Side-chain swaps in a minibinder against a PTS EIIA domain protein

The target is a PTS EIIA type-1 domain-containing protein from Erysipelotrichaceae.

Target sequence: MNDNRNASANKAENRKQEGRKKEKRVVDKRLYAPVSGDIIPLSSVADPVFAQKMMGDGIAFLPEGDMVVSPCYGSVAMIARAKNAVGIENDYGDQILVHIGLDTIDYNGKGIELLCSEGQRVKPGVPLVKLDRRFFDSVKADLTIPMTITNLDFGVYQPLEGDRAQAGKTPVLERR

Starting binder sequence: RRRRRRRFVKMLIRELRRLQRDADDDDDEEDEEELEEDERVIRRNAGAGPWELFELLHDLIIEFRERRRRRRRRRRRRR

In silico complex, binder last:
């Protein structure tokens, strides 16, 4: 459809649109699912540290795949020594904890392949860890994955509708 | 917030004891002394945020288990 009779004007117009898009971009208010699977309330998690919101407000997931991905734009701020938790500081300065399973410190990193580094810039869907589900099945691990905001009062993030999630794609929480 | 933090620290100490307790029947005095010291470290750091206390708890558990593993390996070699 486009002919090439005005390539110079097309370049200028594309530059102008890119500049305006960049200036209007705001920090994404949403947190996206870190795994594919079922979305469950935090109160349903079998560990009272999470269920009683001691690590902050949030939701949890029953994973159906083996990939755990970043829920947001931000930077990897913390990786637990046992690889069983990753903390992301998003562009609001909120501290988002993604905890891989319950009591998974017992395995000291076994069954978890680290795919990110501290300081790494991330966006929704960037891989954080890969799970060896055969290993966790063999030890009968609880792979529930809480996602909490550890440095904010309750209610700043509100759950969005839905009971199913696709890793890195489904928005699940929205700020204010 | 002070009430929530005190409950959090109490629950972390319970998790420390639960996760450091192995299914072994040889809980010697050295293990108990180290566990008590780890509990004191957590209490001294009770003013830290949840993120920092979580990291501390995990570090303490890993180091306790490694020291215990080394002691048990040494005992088996001594005959």

All structures here are computed, and every effect on binding is a prediction drawn from them rather than a measurement.

Design 1. The swap E55W, in the binder's third helix, is expected to help. The original glutamate rests against only the target's Met78, a nonpolar partner with little to offer a charge. Tryptophan keeps that contact and spreads over Ala85, Val86, Gly87 and Leu97 in the target's strands, along with Ala80 in a loop. Small residues such as alanine and glycine leave room for a broad ring, so the gain probably comes from covering this nonpolar surface. The Trp55 design becomes the incumbent, the best so far.

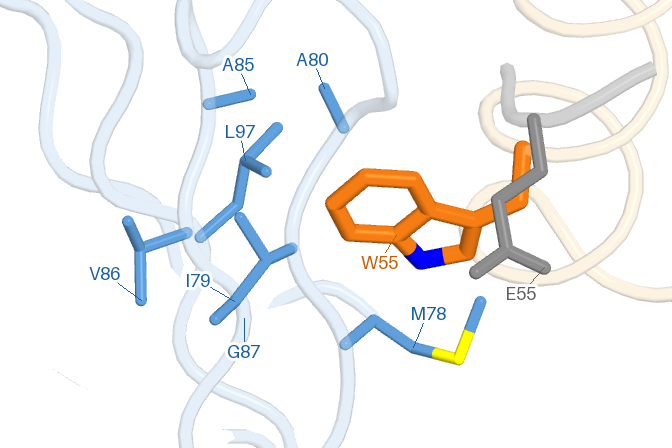
E55W beside the target's Met78, Ala80, Ala85, Gly87 and Leu97, with the old side chain gray, the new one orange and target residues blue. The close-ups each come from a single predicted structure, whose polar contacts are dashed; some don't hold up in repeat predictions, and the text doesn't count them.

Design 2. F54I, one position earlier in the same helix, is expected to hurt badly. The binder's Phe54 lies against the target's Met55, Ala85, Leu97 and His99, but with isoleucine no reliable complex is predicted. Isoleucine is shorter and branches at the beta carbon, next to the backbone, which may suit both this site and the helix poorly. Phe54 stays.

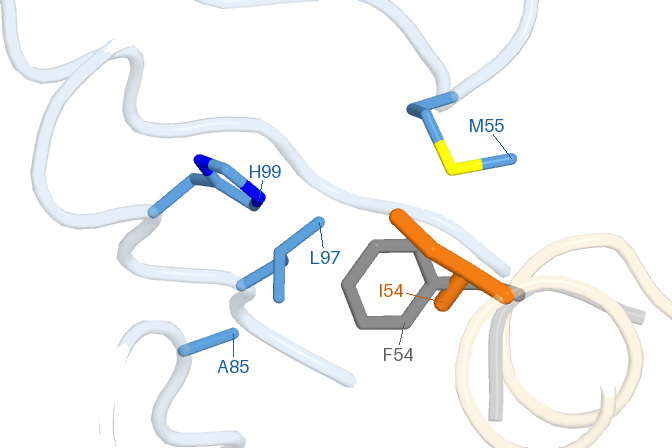
F54I with the target's Met55, Ala85, Leu97 and His99.

Design 3. H58Q, also in the third helix, is expected to help. Histidine touches the target's Ala80, Ala82 and Ile105 and hydrogen-bonds to its Asn84. Glutamine keeps only the hydrogen bond, while the binder's neighboring Asp59 gains a salt bridge to the target's Arg81. A slim, flexible amide may fit beside this loop more easily than a rigid ring does, even though it touches less. The new incumbent carries Trp55 and Gln58.

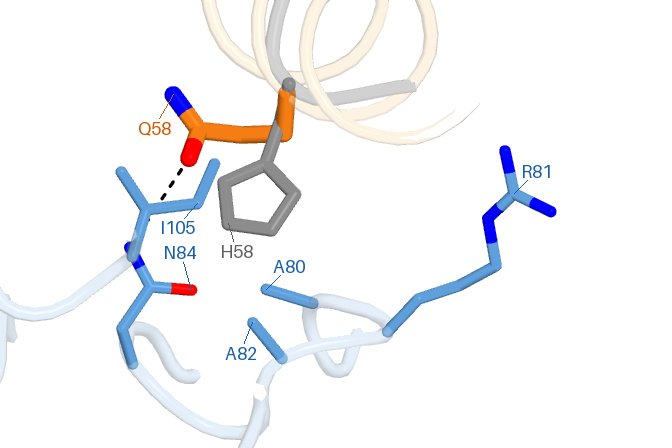
H58Q among the target's Ala80, Arg81, Ala82, Asn84 and Ile105.

Design 4. With I62L, no real change in binding is expected. The binder's Ile62, a turn further along the third helix, sits against the target's Arg81 and Ile105. Leucine holds both and adds the target's Ala82, and the binder's Gln58 now reaches Ile105 too. The extra contacts bring no clear benefit, which suggests that either aliphatic shape covers this spot adequately. The incumbent keeps Ile62.

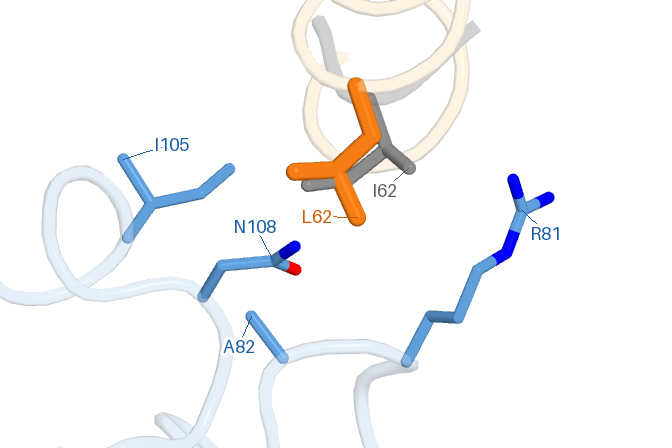
I62L near the target's Arg81, Ala82, Ile105 and Asn108.

Design 5. The swap F54L is expected to be about neutral. Leucine retains the target's Met55 and Leu97 but gives up Ala85 and His99. Its neighbors adjust: the binder's Trp51, for example, gains a hydrogen bond to the target's Gln95, while Gln58 loses its bond to the target's Asn84. An aromatic ring thus seems dispensable here. Since leucine and isoleucine are isomers, the contrast with design 2 points to the position of the branch rather than to size. The incumbent is unchanged.

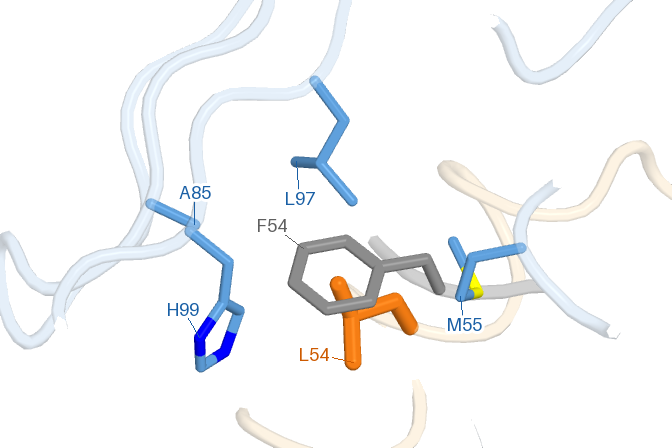
F54L against the target's Met55, Ala85, Leu97 and His99.

Design 6. I61V should make little difference to predicted binding. The binder's Ile61, in the third helix, touches only the target's Ile105, and valine preserves that contact with one carbon fewer. A modest nonpolar side chain appears sufficient, but the swap offers no advantage and is not kept.

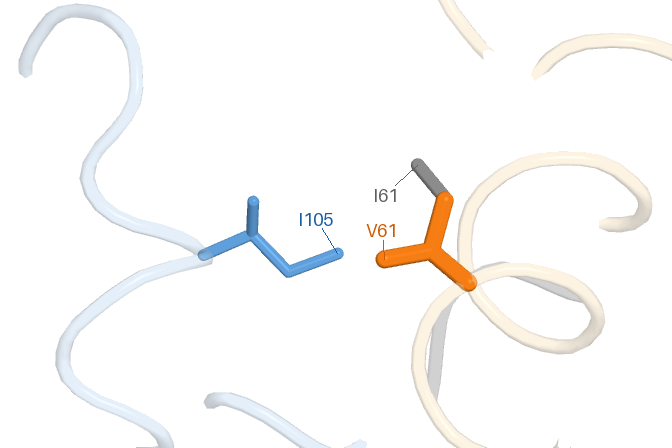
I61V next to the target's Ile105.

Design 7. R65L leaves expected binding about where it was. Arg65, further along the binder's third helix, forms a salt bridge with the target's Asp106, whereas leucine only grazes Ile105 and Asp106. The binder's Arg18 picks up a bridge to Asp106, and the bridge from its Asp59 to the target's Arg81 disappears. Either Arg18 compensates or these charge pairs contribute little, as is common where water competes for them. Arg65 remains.

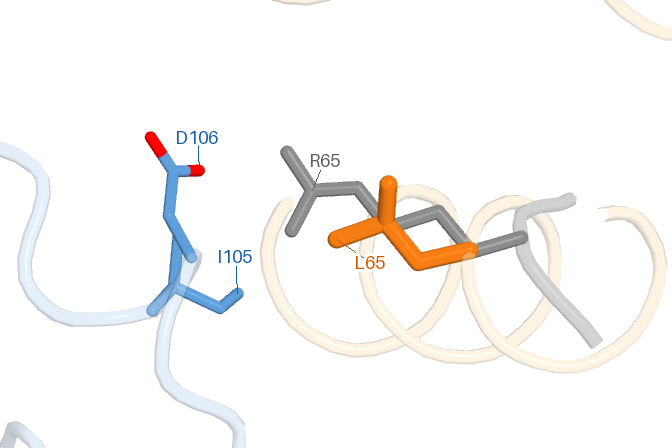
R65L beside the target's Ile105 and Asp106.

Design 8. L19I, in the binder's first helix, is expected to hurt. Leucine sits against Ile105, on a helix of the target, while isoleucine makes only glancing contact with that residue and the adjacent Asp106. Moving the branch toward the backbone probably draws bulk away from the target, and beta-branched residues are also less favorable in helices. The incumbent retains Leu19.

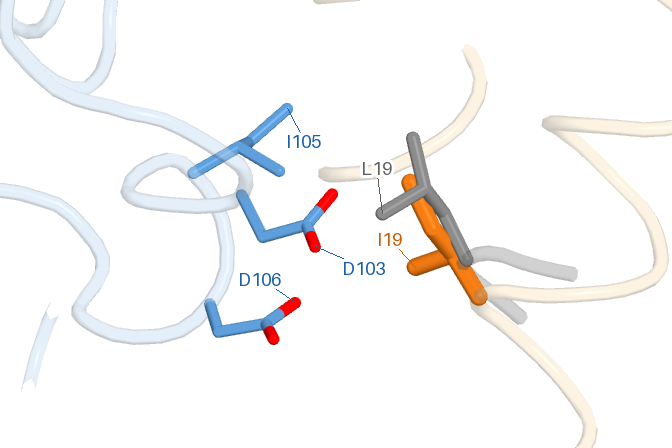
L19I with the target's Asp103, Ile105 and Asp106.

Design 9. F54I, now made in the incumbent that carries Gln58, is again expected to hurt severely. Phenylalanine's contacts with the target's Met55, Ala85, Leu97 and His99 give way to a prediction with no dependable binding arrangement. Seeing this in two backgrounds, with leucine tolerated, strengthens the inference that isoleucine's shape is the problem. The swap is dropped.

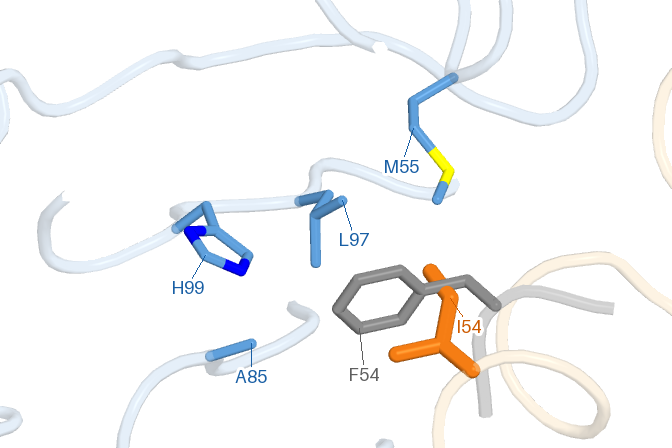
F54I alongside the target's Met55, Ala85, Leu97 and His99.

Design 10. W51H, near the start of the third helix, is expected to hurt a great deal. The binder's Trp51 spans Ala77, Met78, Gly87 and Gln95 in the target's strands and reaches its Thr150. With histidine, the binder cannot be placed with confidence. The smaller, more polar ring presumably cannot cover the same surface, which would make Trp51 an anchor for the complex. It stays in the incumbent.

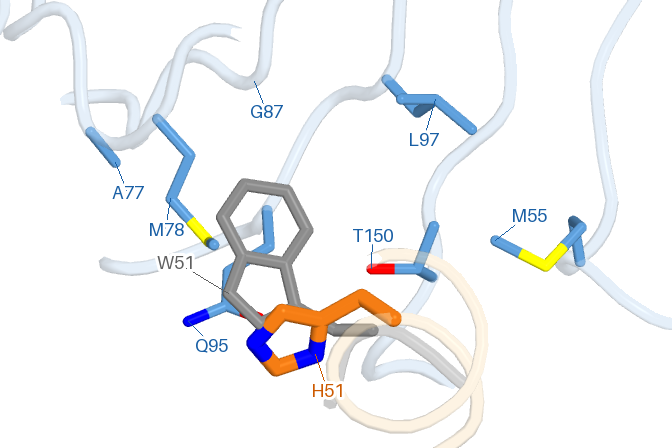
W51H near the target's Ala77, Met78, Gly87, Gln95 and Thr150.

Design 11. The swap Q58F is also expected to hurt heavily. The binder's Gln58 hydrogen-bonds to the target's Asn84, and the phenylalanine variant yields no trustworthy complex. Both histidine and glutamine can make that bond, but a phenyl ring cannot, and it may also crowd the target's loop. Crowding is a plausible part of the explanation, since design 5 loses the bond without a clear penalty. Gln58 is retained.

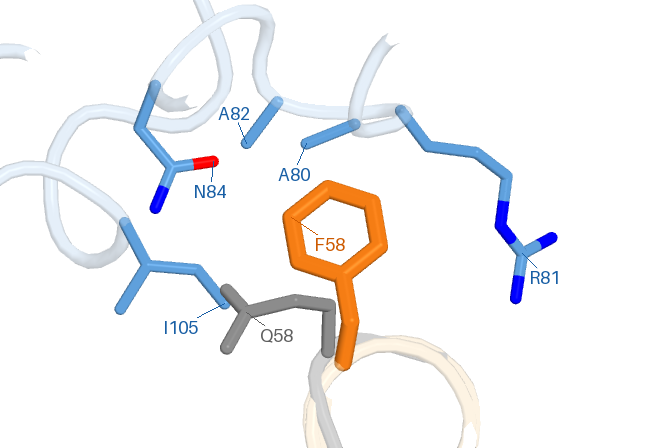
Q58F, laid onto the earlier design's pose, with the target's Ala80, Arg81, Ala82, Asn84 and Ile105.

Design 12. D59Y, at the next position in the third helix, is expected to hurt. Aspartate pairs with the target's Arg81, whereas tyrosine finds no lasting partner on the target. The swap trades a complementary charge for a bulky ring with no evident role. Yet the same bridge vanishes in design 7 at no clear cost, so the contacts only partly explain this result. The incumbent keeps Asp59.

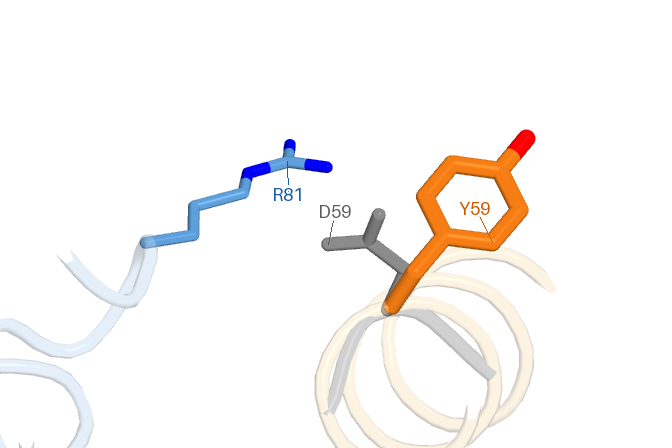
D59Y beside the target's Arg81.

Design 13. For F54M, the expected effect is negligible. Methionine keeps the target's Met55, Leu97 and His99, loses Ala85 and reaches its Phe50. The binder's Trp55 and Arg4 also gain hydrogen bonds to the target's backbone, at Ile79 and Lys53 respectively. Like phenylalanine and leucine, methionine is nonpolar and unbranched at the beta carbon, which may be what this site requires. With no clear gain, Phe54 stays.

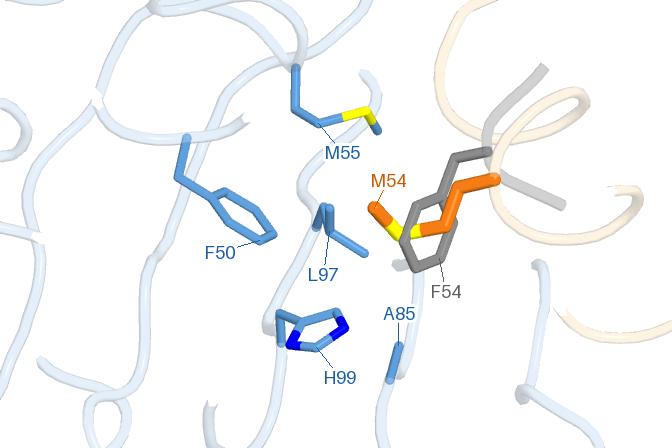
F54M among the target's Phe50, Met55, Leu97 and His99.

Design 14. I62E is expected to hurt. Isoleucine touches the target's Arg81 and Ile105, while glutamate rests only against Arg81 and forms no salt bridge with it. The binder also loses the hydrogen bond from Gln58 to the target's Asn84, and its Arg18 replaces Arg65 as the partner of the target's Asp106. Given that leucine is tolerated, the likely cost is the loss of nonpolar cover over Ile105. A nearby opposite charge does not guarantee a useful pair, and Ile62 remains.

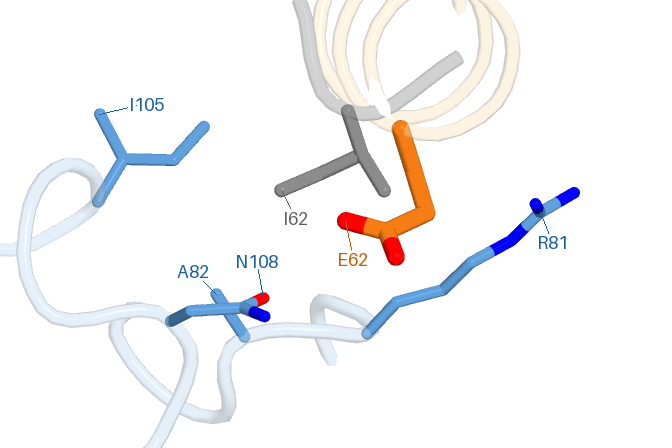
I62E with the target's Arg81, Ala82, Ile105 and Asn108.

Design 15. F8L, in the binder's first helix, is expected to help. Phenylalanine lies across Met54 and Met55, in a loop of the target. Leucine touches only Met54, and the binder's Leu12, a turn away, takes over the contact with Met55. The smaller side chain may let the helix settle more comfortably against these methionines. The gain comes despite the loss of the salt bridge between the binder's Asp59 and the target's Arg81. Leu8 joins Trp55 and Gln58 in the new incumbent.

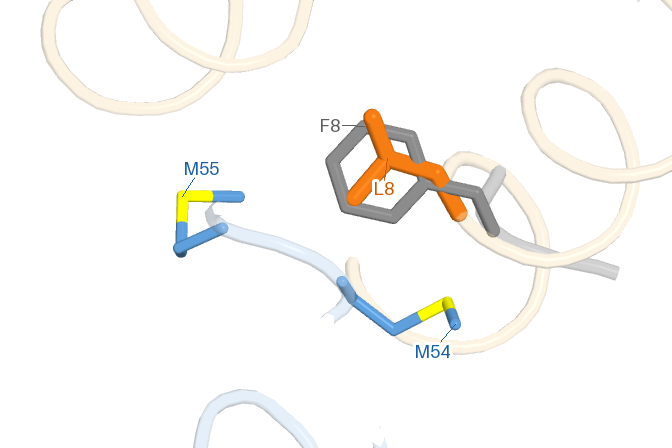
F8L against the target's Met54 and Met55.

Design 16. The swap M11H, in the same helix, is expected to hurt. The binder's Met11 fits among the target's Pro48, Val49, Gln52 and Met54. Histidine keeps all of these but Gln52, yet the binder's Leu12 and Leu19 lose their contacts with the target's Met55 and Ile105 respectively. A rigid, polar ring probably suits this mostly nonpolar patch less well than a flexible chain, and may shift the whole helix. Met11 is kept.

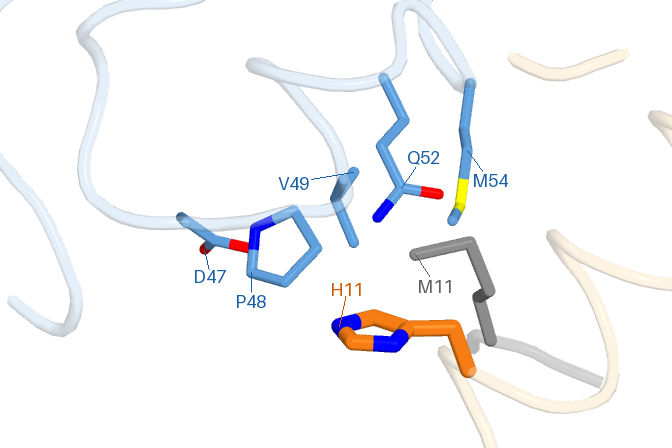
M11H near the target's Asp47, Pro48, Val49, Gln52 and Met54.

Design 17. W51H, made this time in the incumbent with Leu8, is once more expected to hurt badly. Here a complex is predicted, and in it histidine retains the target's Gln95 and Thr150 but loses Ala77, Met78 and Gly87. The binder's Met11, Leu19 and Gln58 also lose contacts, with the target's Val49, Ile105 and Asn84 respectively. Losses on both helices support the idea that tryptophan helps seat the entire binder, and it stays.

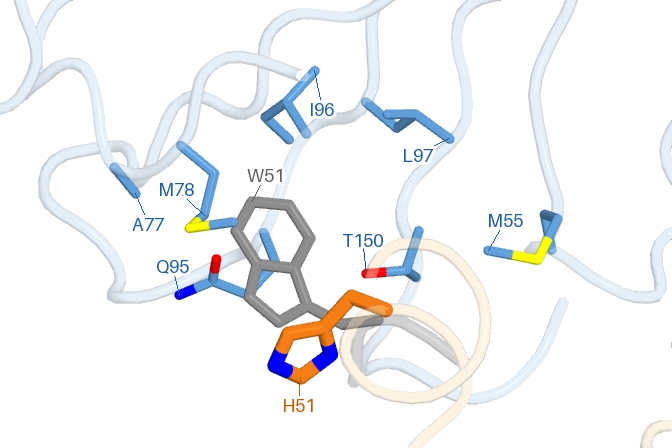
W51H with the target's Ala77, Met78, Gln95 and Thr150.

Design 18. D59S is expected neither to help nor to hurt. In this incumbent the binder's Asp59 only brushes the target's Arg81, and serine makes no persistent contact, so there is little to lose. Together with design 12, this suggests that the charge is optional and that a small polar residue is easier to accommodate than tyrosine, although the two swaps have different backgrounds. The incumbent stands.

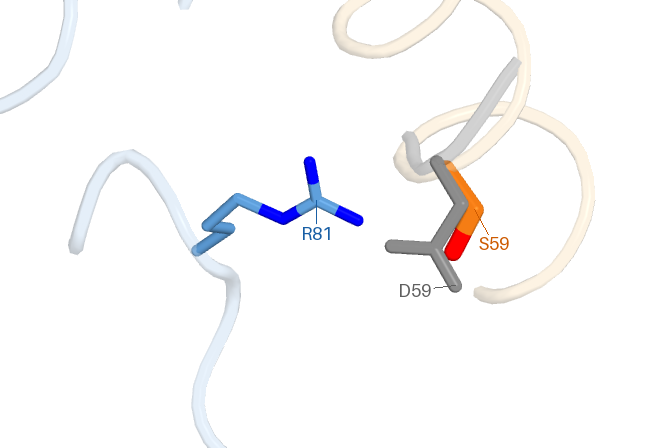
D59S next to the target's Arg81.

The best design overall is design 15, which combines E55W, H58Q and F8L. It is expected to bind far better than the starting sequence, and its interface is predicted with confidence.

Final binder sequence: RRRRRRRLVKMLIRELRRLQRDADDDDDEEDEEELEEDERVIRRNAGAGPWELFWLLQDLIIEFRERRRRRRRRRRRRR

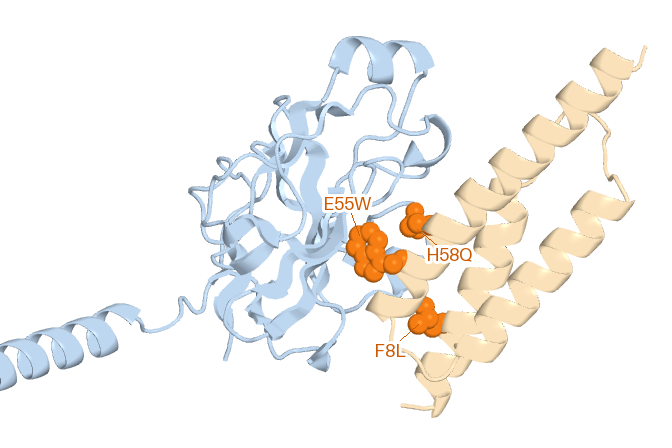
The final complex, with the target pale blue, the binder pale orange and the side chains that differ from the start shown as orange spheres.

The predictions favor a binder that covers the target's strands with large nonpolar side chains from its third helix. Tryptophan is preferred at binder positions 51 and 55, over the target surface around Met78 and Gly87. Position 54, facing the target's Met55 and Leu97, accepts phenylalanine, leucine or methionine. Position 58 does best with glutamine, a slim hydrogen-bonding partner for the target's Asn84.

Around this core, the models favor moderate nonpolar side chains. On the first helix, these are Leu8 against the target's Met54, Met11 by its Pro48 and Val49, and Leu19 against its Ile105. That same Ile105 is also covered by binder position 61, which takes isoleucine or valine, and position 62, which takes isoleucine or leucine. The charges at binder positions 59 and 65 appear to matter less, since serine and leucine, respectively, replace them with little predicted effect.

The choices to avoid in the binder, on these predictions, are beta-branched isoleucine at 19 or 54, histidine at 11 or 51, phenylalanine at 58, tyrosine at 59 and glutamate at 62.